Tuning a nanobody against a response regulator

The nanobody covers a largely hydrophobic surface of its target, a response regulator, where helices lie alongside strands. Bordering loops offer polar side chains and backbone groups for hydrogen bonding.

Target sequence: MSSRDDQDTNASSPSSILLVEDNPGDARLVEEVSEDRGLADVLAIVTTGSDALDFVHQRGEYADAPPTGLVILDWHLPGVTGETVLAELNSDPATDHIPVIVTTGTVSEREVRTIYEQNANACLTKPTDPEELEEIIRAFEAFWLSAARLPPVNTGTERYSDR

Starting nanobody: EVQLVESGGRLVRTGGSLRLSCAASGLTSNDLGMSWFRQAPGKEREVVADINLGNGGTWHADFVKGRFTISRDNAKNTVYLQMNSLKPEDTAVYYCARLDLDLLTLEPHWGQGTQVTVSS

Predicted complex (target, then binder):
């Protein structure tokens, strides 16, 4: 109930987290966590790099998608790769403000260097623990995606940032 | 530990300009970005501008486009909000905020705010 509360205040940056994950087991885990923890309104999941680009640019079947505030990007996508998605988002002035976190199962030093040379904001090992995943998503929600529900900084009644 | 300190808010006349600063310490190179928010009396906090600290990309809310510009000093971990053509409705407490990925499991980081007052 309280993730977005019924207040729709025309916040100037209502946006979503986009998770790009081609592994169906990993995607299903994220879907289950997002439903169980009330994050479904903020988290969108696509399984291909092509769909990720269409989602961010609000094209095709994603024409009604919310604005994207953060991309969590599997580096090892088939077809349109994570590297291609990252490069396209960073080179387009319409999307280059959107932070991109790259996830990977394992990485070499060379791969990590490539990710950062292409201006990824961070590179993380994929979380496998549902509670670690929820903490990541909620931290992003609190800062980048929901201006209308900003955590109280100096009170004991915060809904997100409670300790 | 990450700390954010806003400064530069003051009383200014309609049509005037201000530059706000958000100085951050304890940062890592992995920071996602930084935002300016504002909260006017009796209103909810609203996002004003974002900057992607990885590539320098910026975004501005429609109600400030053409008047406000977010920027950063590459050497100093400081983000600025240049505010031009100020109007009375820009009167608010301005906050900077950021998410540091190394502290992702911790609470969001907010500064204490700096008051901007625009008089007629």
């Amino acid at each position: 109930m309280s993730s977005r509360d019924d207040q729709d205040t025309n916040a100037s940056s209502p946006s979503s987290i986009l998770l790009v994950e081609d592994n169906p087991g990993d995607a299903r885990l994220v879907e289950e966590v997002s439903e169980d923890r009330g994050l479904a309104d903020v988290l969108a999941i696509v399984t291909t790099g092509s769909d990720a680009l269409d989602f961010v640019h609000q094209r095709g079947e994603y024409a009604d998608a919310p604005p994207t505030g953060l991309v969590i990007l599997d580096w090892h996508l088939p077809g349109v790769t994570g590297e291609t998605v990252l490069a396209e988002l960073n080179s387009d002035p319409a999307t280059d403000h959107i932070p991109v976190i790259v996830t990977t199962g394992t990485v070499s030093e060379r791969e990590v260097r490539t990710i950062y040379e292409q201006n990824a904001n961070a590179c993380l090992t994929k979380p496998t623990d549902p509670e670690e995943l929820e903490e990541i998503i909620r931290a992003f929600e609190a800062f980048w995606l929901s201006a209308a529900r900003l955590p109280p900084v100096n009170t004991g009644t915060e809904r997100y940032s409670d300790r | 530990e990450v700390q954010l300190v806003e400064s530069g808010g003051r009383l200014v006349r309609t049509g005037g300009s201000l530059r706000l600063s958000c100085a951050a310490s304890g940062l890592t190179s992995n920071d996602l970005g930084m935002s300016w928010f504002r909260q006017a009396p009796g209103k909810e906090r609203e996002v004003v501008a974002d900057i992607n600290l990885g590539n320098g990309g910026t975004w501005h809310a429609d109600f400030v486009k053409g008047r406000f510009t977010i920027s950063r000093d590459n050497a100093k971990n400081t983000v600025y909000l240049q505010m031009n053509s100020l109007k009375p409705e820009d009167t608010a407490v301005y906050y900077c905020a950021r998410l540091d990925l190394d502290l992702l499991t911790l609470e969001p980081h907010w500064g204490q705010g700096t008051q901007v007052t625009v008089s007629s």

At the start, the binder's CDR3 rests on the target's helical A139, F140 and F143 and on strand residues I101, A122 and L124. CDR1 reaches target P99, I101 and N121, while CDR2 forms hydrogen bonds around target D96.

All structures here are predicted, and the binding outcomes are computed from them, not measured. Numbering runs sequentially along each chain and follows no antibody scheme. Each step mutates the template, meaning the best design so far.

1. For the N55E+L99F variant, we'd expect binding to be far weaker than the template's. Binder N55 hydrogen-bonds to target N90 and the D96 backbone, while binder L99 lies against target A139, F140 and F143. The variant cannot be placed reliably. Glutamate may be repelled by D96, or phenylalanine may crowd the helix, but the effects cannot be separated.

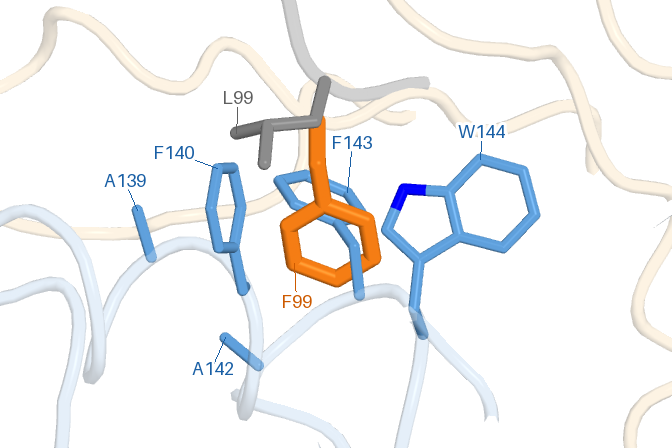
L99F overlaid on the template's pose, with the old side chain gray, the new one orange and target residues, including A139, F140 and F143, blue. Only one of the repeated predictions is pictured each time, with dashes for its possible hydrogen bonds; the description keeps to bonds found in a majority of the models.

2. The D50S variant is predicted to be a worse binder than the template. Binder D50, in CDR2, sits against target W144, and the serine version has no dependable pose. The shorter side chain may lose that contact, or the charge itself may matter.

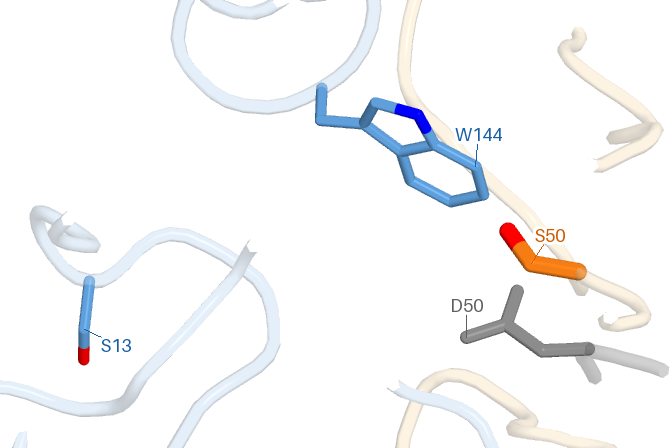
D50S with target S13 and W144.

3. According to the structural model, L99V sharply decreases binding. Leucine reaches from CDR3 to target A139, F140 and F143, whereas valine yields no trustworthy placement. Both are hydrophobic, so shape probably matters: valine is shorter and branches next to the backbone. The starting design remains the template.

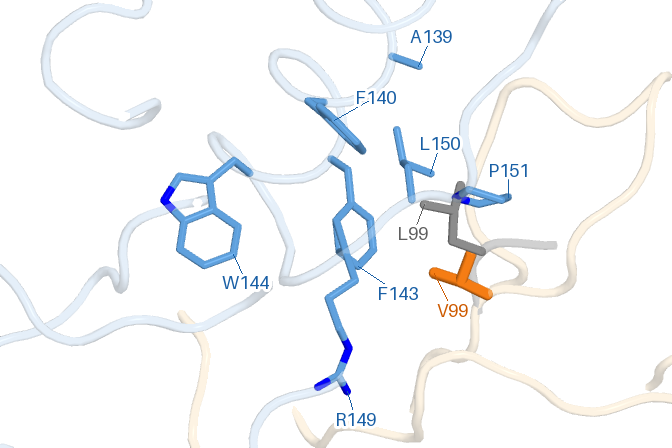
L99V with target residues including A139, F140, F143 and W144.

4. For M34Q+L103S, we'd expect stronger binding than the template's. Binder position 34, in CDR1, makes no consistent target contact before or after. In CDR3, L103 has none either, and its serine replacement only grazes target L124. The binder shifts, but these contacts do not explain the gain or single out either mutation. Both are carried forward.

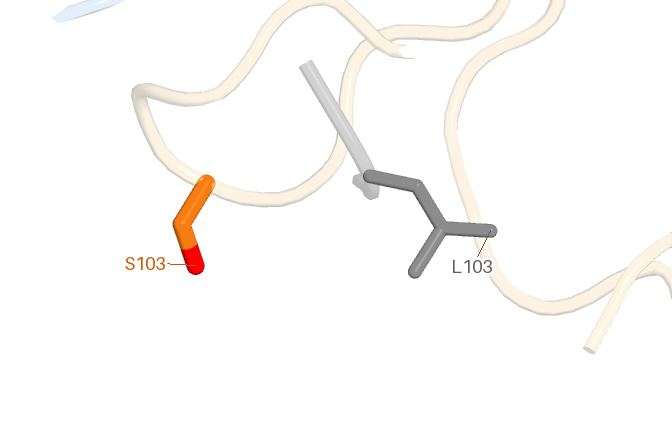
L103S, with the earlier binder overlaid on the new pose.

5. The L101H+P108R variant is modelled as a far worse binder than the template. Binder L101 covers target I101 and L124, and binder P108 lies against target F143. No reliable pose emerges for the variant. Both mutations put polar groups at nonpolar contacts, so either could be responsible.

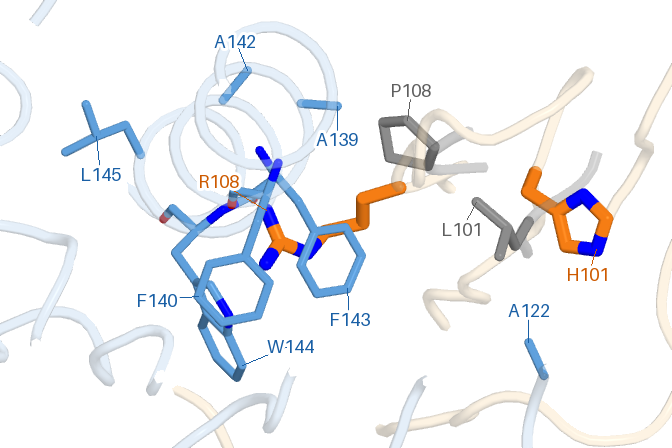
L101H+P108R overlaid on the template's pose, near target residues including A122, F140 and F143.

6. In the model, N30M+N55D greatly decreases binding. Binder N30 hydrogen-bonds to target Y116 and touches A122, while binder N55 bonds to target N90 and the D96 backbone. The new contacts are uncertain, as the variant has no credible placement. Methionine lacks the amide, and aspartate replaces a hydrogen-bond donor with a negative charge beside D96, so both are plausible causes.

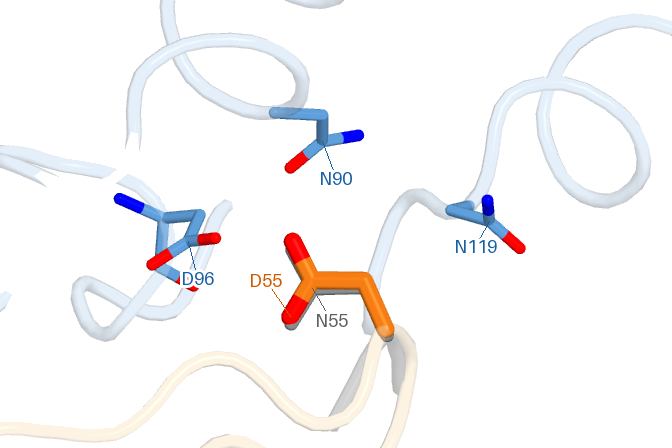
N55D overlaid on the template's pose, with target N90, D96 and N119.

7. With D31P, we'd expect binding to be stronger than the template's. This CDR1 residue hydrogen-bonds to target N121 through its own backbone both before and after, although the pose shifts. The contact does not explain the gain. Proline may steady the loop, or removing the negative charge may help. D31P joins the template.

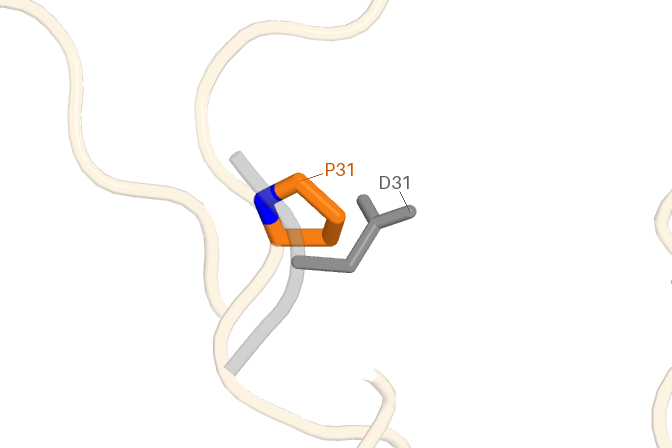
D31P in close-up.

8. The S35T variant is predicted to be about as good a binder as the template. Binder S35 just brushes target W144, and threonine has no consistent contact. The binder moves and its framework F37 leaves W144, apparently at little net cost. The template keeps serine.

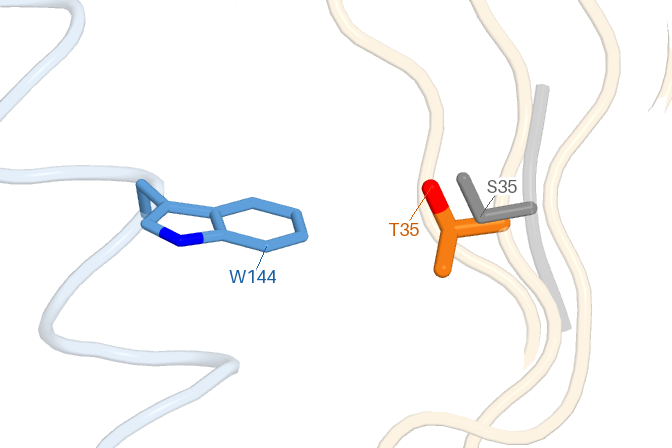
S35T with target W144.

9. According to the structural model, G57H+A97M greatly decreases binding. In CDR2, glycine only skims target D96 and H97, while histidine lies against both and hydrogen-bonds to D96. In CDR3, methionine loses alanine's contact with target F143. As the pose shifts, binder L106 reaches F143, but binder N30 leaves target Y116 and A122, and binder P31 loses its bond to target N121. The local gains seem outweighed by losses elsewhere.

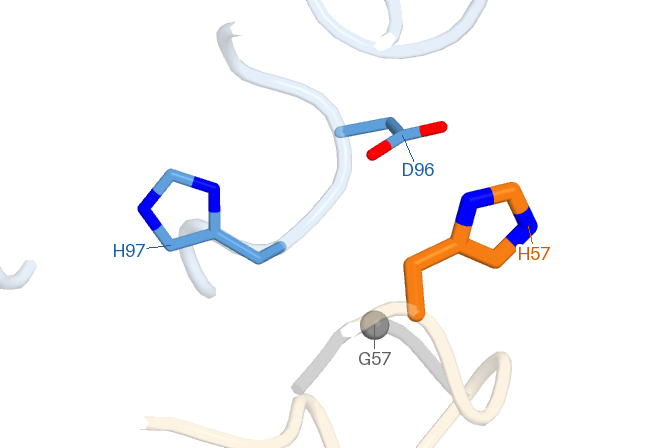
G57H with target D96 and H97.

10. For L99I+L101R, we'd expect far weaker binding than the template's. The two binder leucines cover target F143, I101 and L124, and the variant finds no dependable pose. Burying arginine's charge on the strands would probably be costly. Isoleucine may also fit poorly, since it branches near the backbone like the valine of step 3.

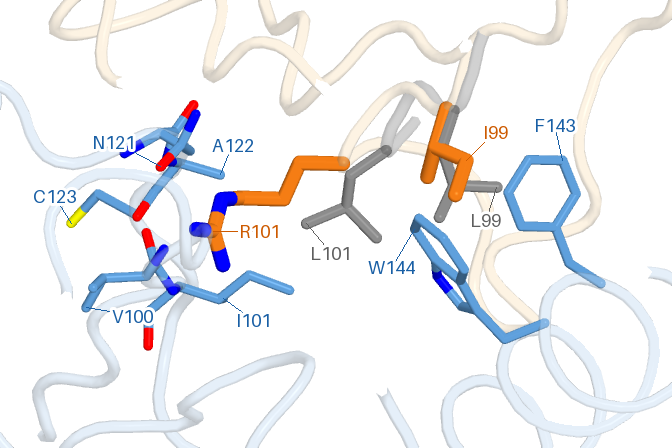
L99I+L101R overlaid on the template's pose, near target residues including I101, A122 and F143.

11. The G57R variant is computed to be a far worse binder than the template. Binder G57 sits at the edge of target D96 and H97, where arginine could in principle form a salt bridge, yet no convincing complex results. Together with step 9, this suggests that the position needs glycine's small size or backbone freedom.

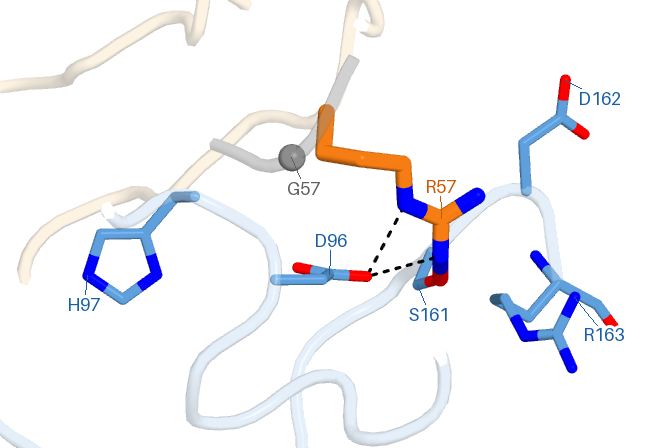
G57R with target D96, H97, S161, D162 and R163.

12. In the model, A97P decreases binding. Proline touches target F143 just as alanine does, but the binder shifts and its F37 loses contact with that ring. Proline removes a backbone hydrogen-bond donor and may distort the base of CDR3, so preserving the local contact need not preserve the surrounding fit.

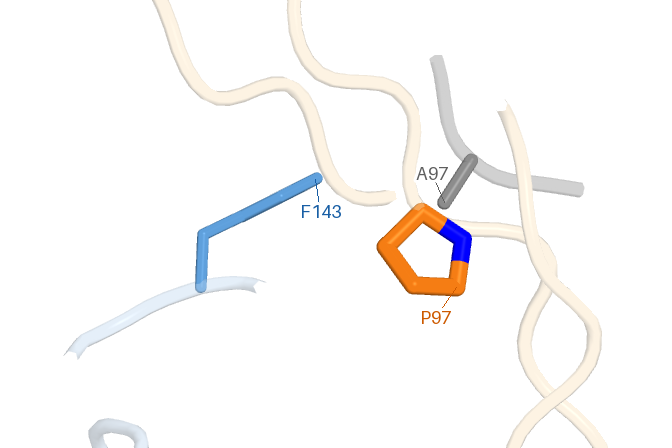
A97P with target F143.

13. For L53N+P108V, we'd expect binding to be much weaker than the template's. Locally, little changes: binder position 53 still grazes target N121, and position 108 still meets target F143. The pose moves, however, bringing binder E44 onto target A148 while binder N30 and P31 lose their contacts with target Y116, A122 and N121. As in step 9, displacement of CDR1 may be the cost, though neither mutation is isolated.

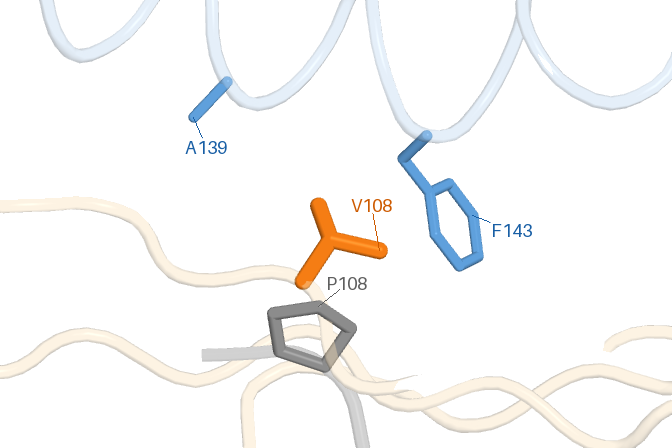
P108V with target A139 and F143.

14. The L32F variant is predicted to be a worse binder than the template. Phenylalanine keeps leucine's contacts with target P99, I101 and N121, including the backbone hydrogen bond, and also reaches target L70. Its CDR1 neighbours N30 and P31, however, lose their hold on target Y116, A122 and N121. The larger ring probably fits at the expense of the rest of the loop.

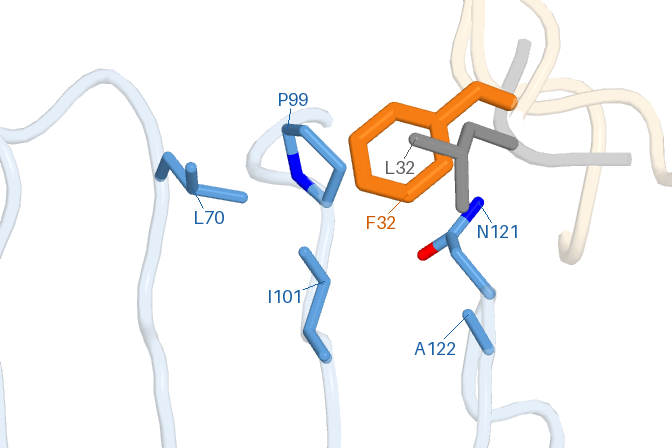
L32F with target L70, P99, I101, N121 and A122.

15. According to the structural model, S103G+L104S leaves binding essentially unaffected. Binder position 103 skims target L124 either way. Binder L104 rests on target L124 and E132, whereas serine only brushes L124 and I136. This suggests that leucine contributes little here. Neither mutation is kept.

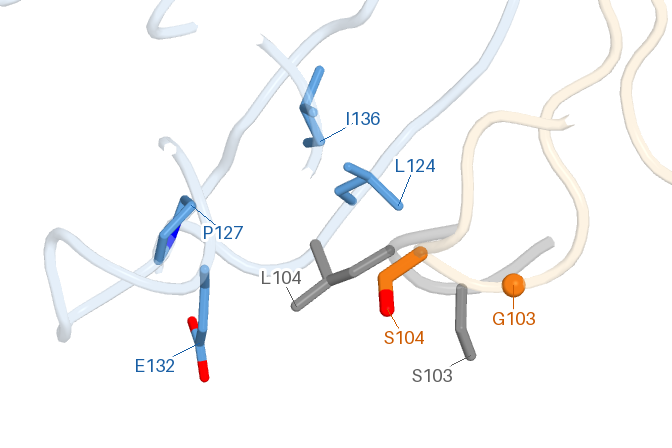
S103G+L104S with target L124, P127, E132 and I136.

16. For P31S+S103I, we'd expect binding on par with the template's. Binder S31 retains the backbone hydrogen bond to target N121, and isoleucine at 103 remains at the fringe of target L124. Serine's apparent ability to replace proline hints that step 7 owes more to losing aspartate than to gaining rigidity. The template is unchanged.

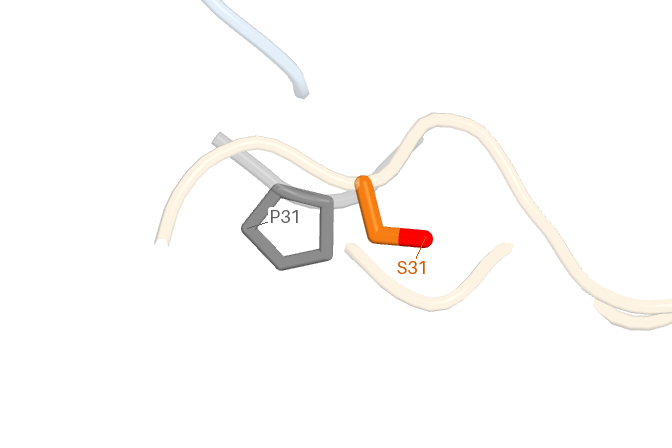
P31S in close-up.

17. The G33M+S103P variant is modelled as about as good a binder as the template. Binder G33 has no consistent target contact, while methionine reaches target P99 and W144 in a shifted pose. Proline at 103 grazes target L124, as serine does. The added contacts bring no evident net benefit, and neither mutation is kept at this step.

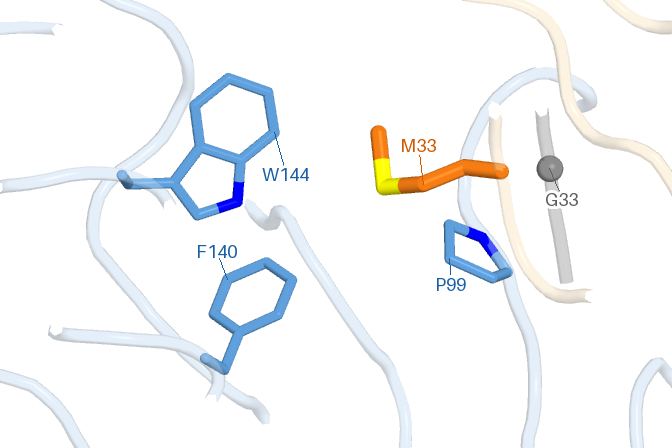
G33M with target P99, F140 and W144.

18. In the model, G33M+L104W increases binding. The pose shifts, and binder M33 gains a contact with target P99. Where binder L104 meets only target L124 and E132, tryptophan also reaches target I72, T103, P127, L133 and I136, and hydrogen-bonds to the T125 backbone. Its ring appears to fill a mostly nonpolar hollow between strands and helix that leucine cannot. Step 17 points toward tryptophan as the likelier cause, but neither mutation is tested alone. Both are carried forward.

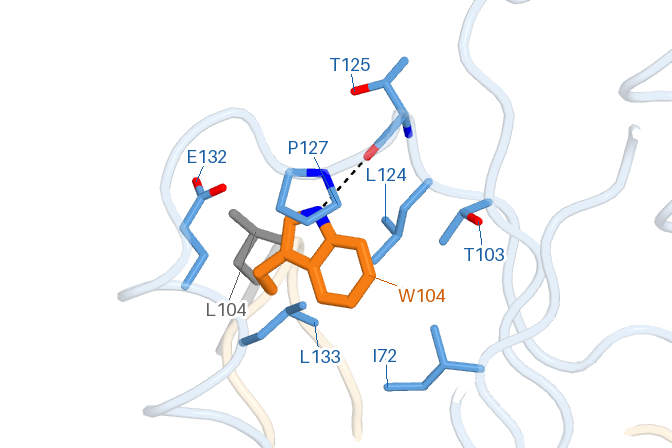
L104W with target I72, T103, L124, T125, P127, E132 and L133.

The best design overall comes from step 18 and carries D31P+G33M+M34Q+L103S+L104W. It is predicted to bind far better than the starting nanobody, and its interface is modelled with confidence.

Final sequence: EVQLVESGGRLVRTGGSLRLSCAASGLTSNPLMQSWFRQAPGKEREVVADINLGNGGTWHADFVKGRFTISRDNAKNTVYLQMNSLKPEDTAVYYCARLDLDSWTLEPHWGQGTQVTVSS

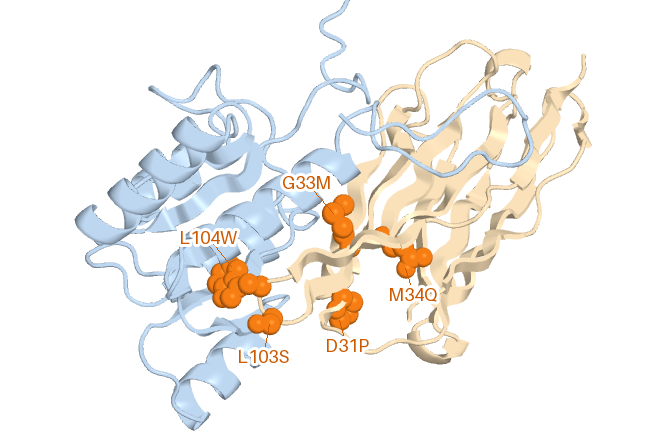
The final complex, with the target pale blue, the binder pale orange and side chains that differ from the start as orange spheres.

Against this target, the predictions favor a closely fitted hydrophobic CDR3. Binder L99 covers target F140 and F143, with binder F37, A97, P108 and W110 also gathered around F143. Binder L101 lies on target I101 and L124, and binder L106 on target I136, A139 and F140. A large aromatic side chain that can donate a hydrogen bond suits binder position 104, at least alongside M33, while position 103 tolerates varied side chains.

At the polar edge, the predictions favor neutral amides at binder N52 and N55, which bond to the target's loop backbone and to N121 and N90, respectively. They also favor leucine at binder position 32 and proline or serine at 31, with both backbones bonding to target N121.

On the binder, they argue against valine at 99, arginine at 57, phenylalanine at 32, proline at 97 and serine at 50. Acids at 55 and polar or charged residues at 101 also look unfavorable, though that evidence comes only from paired mutations. Extra contacts are not predicted to pay when they come with CDR1 losing part of its hold on target N121 and A122.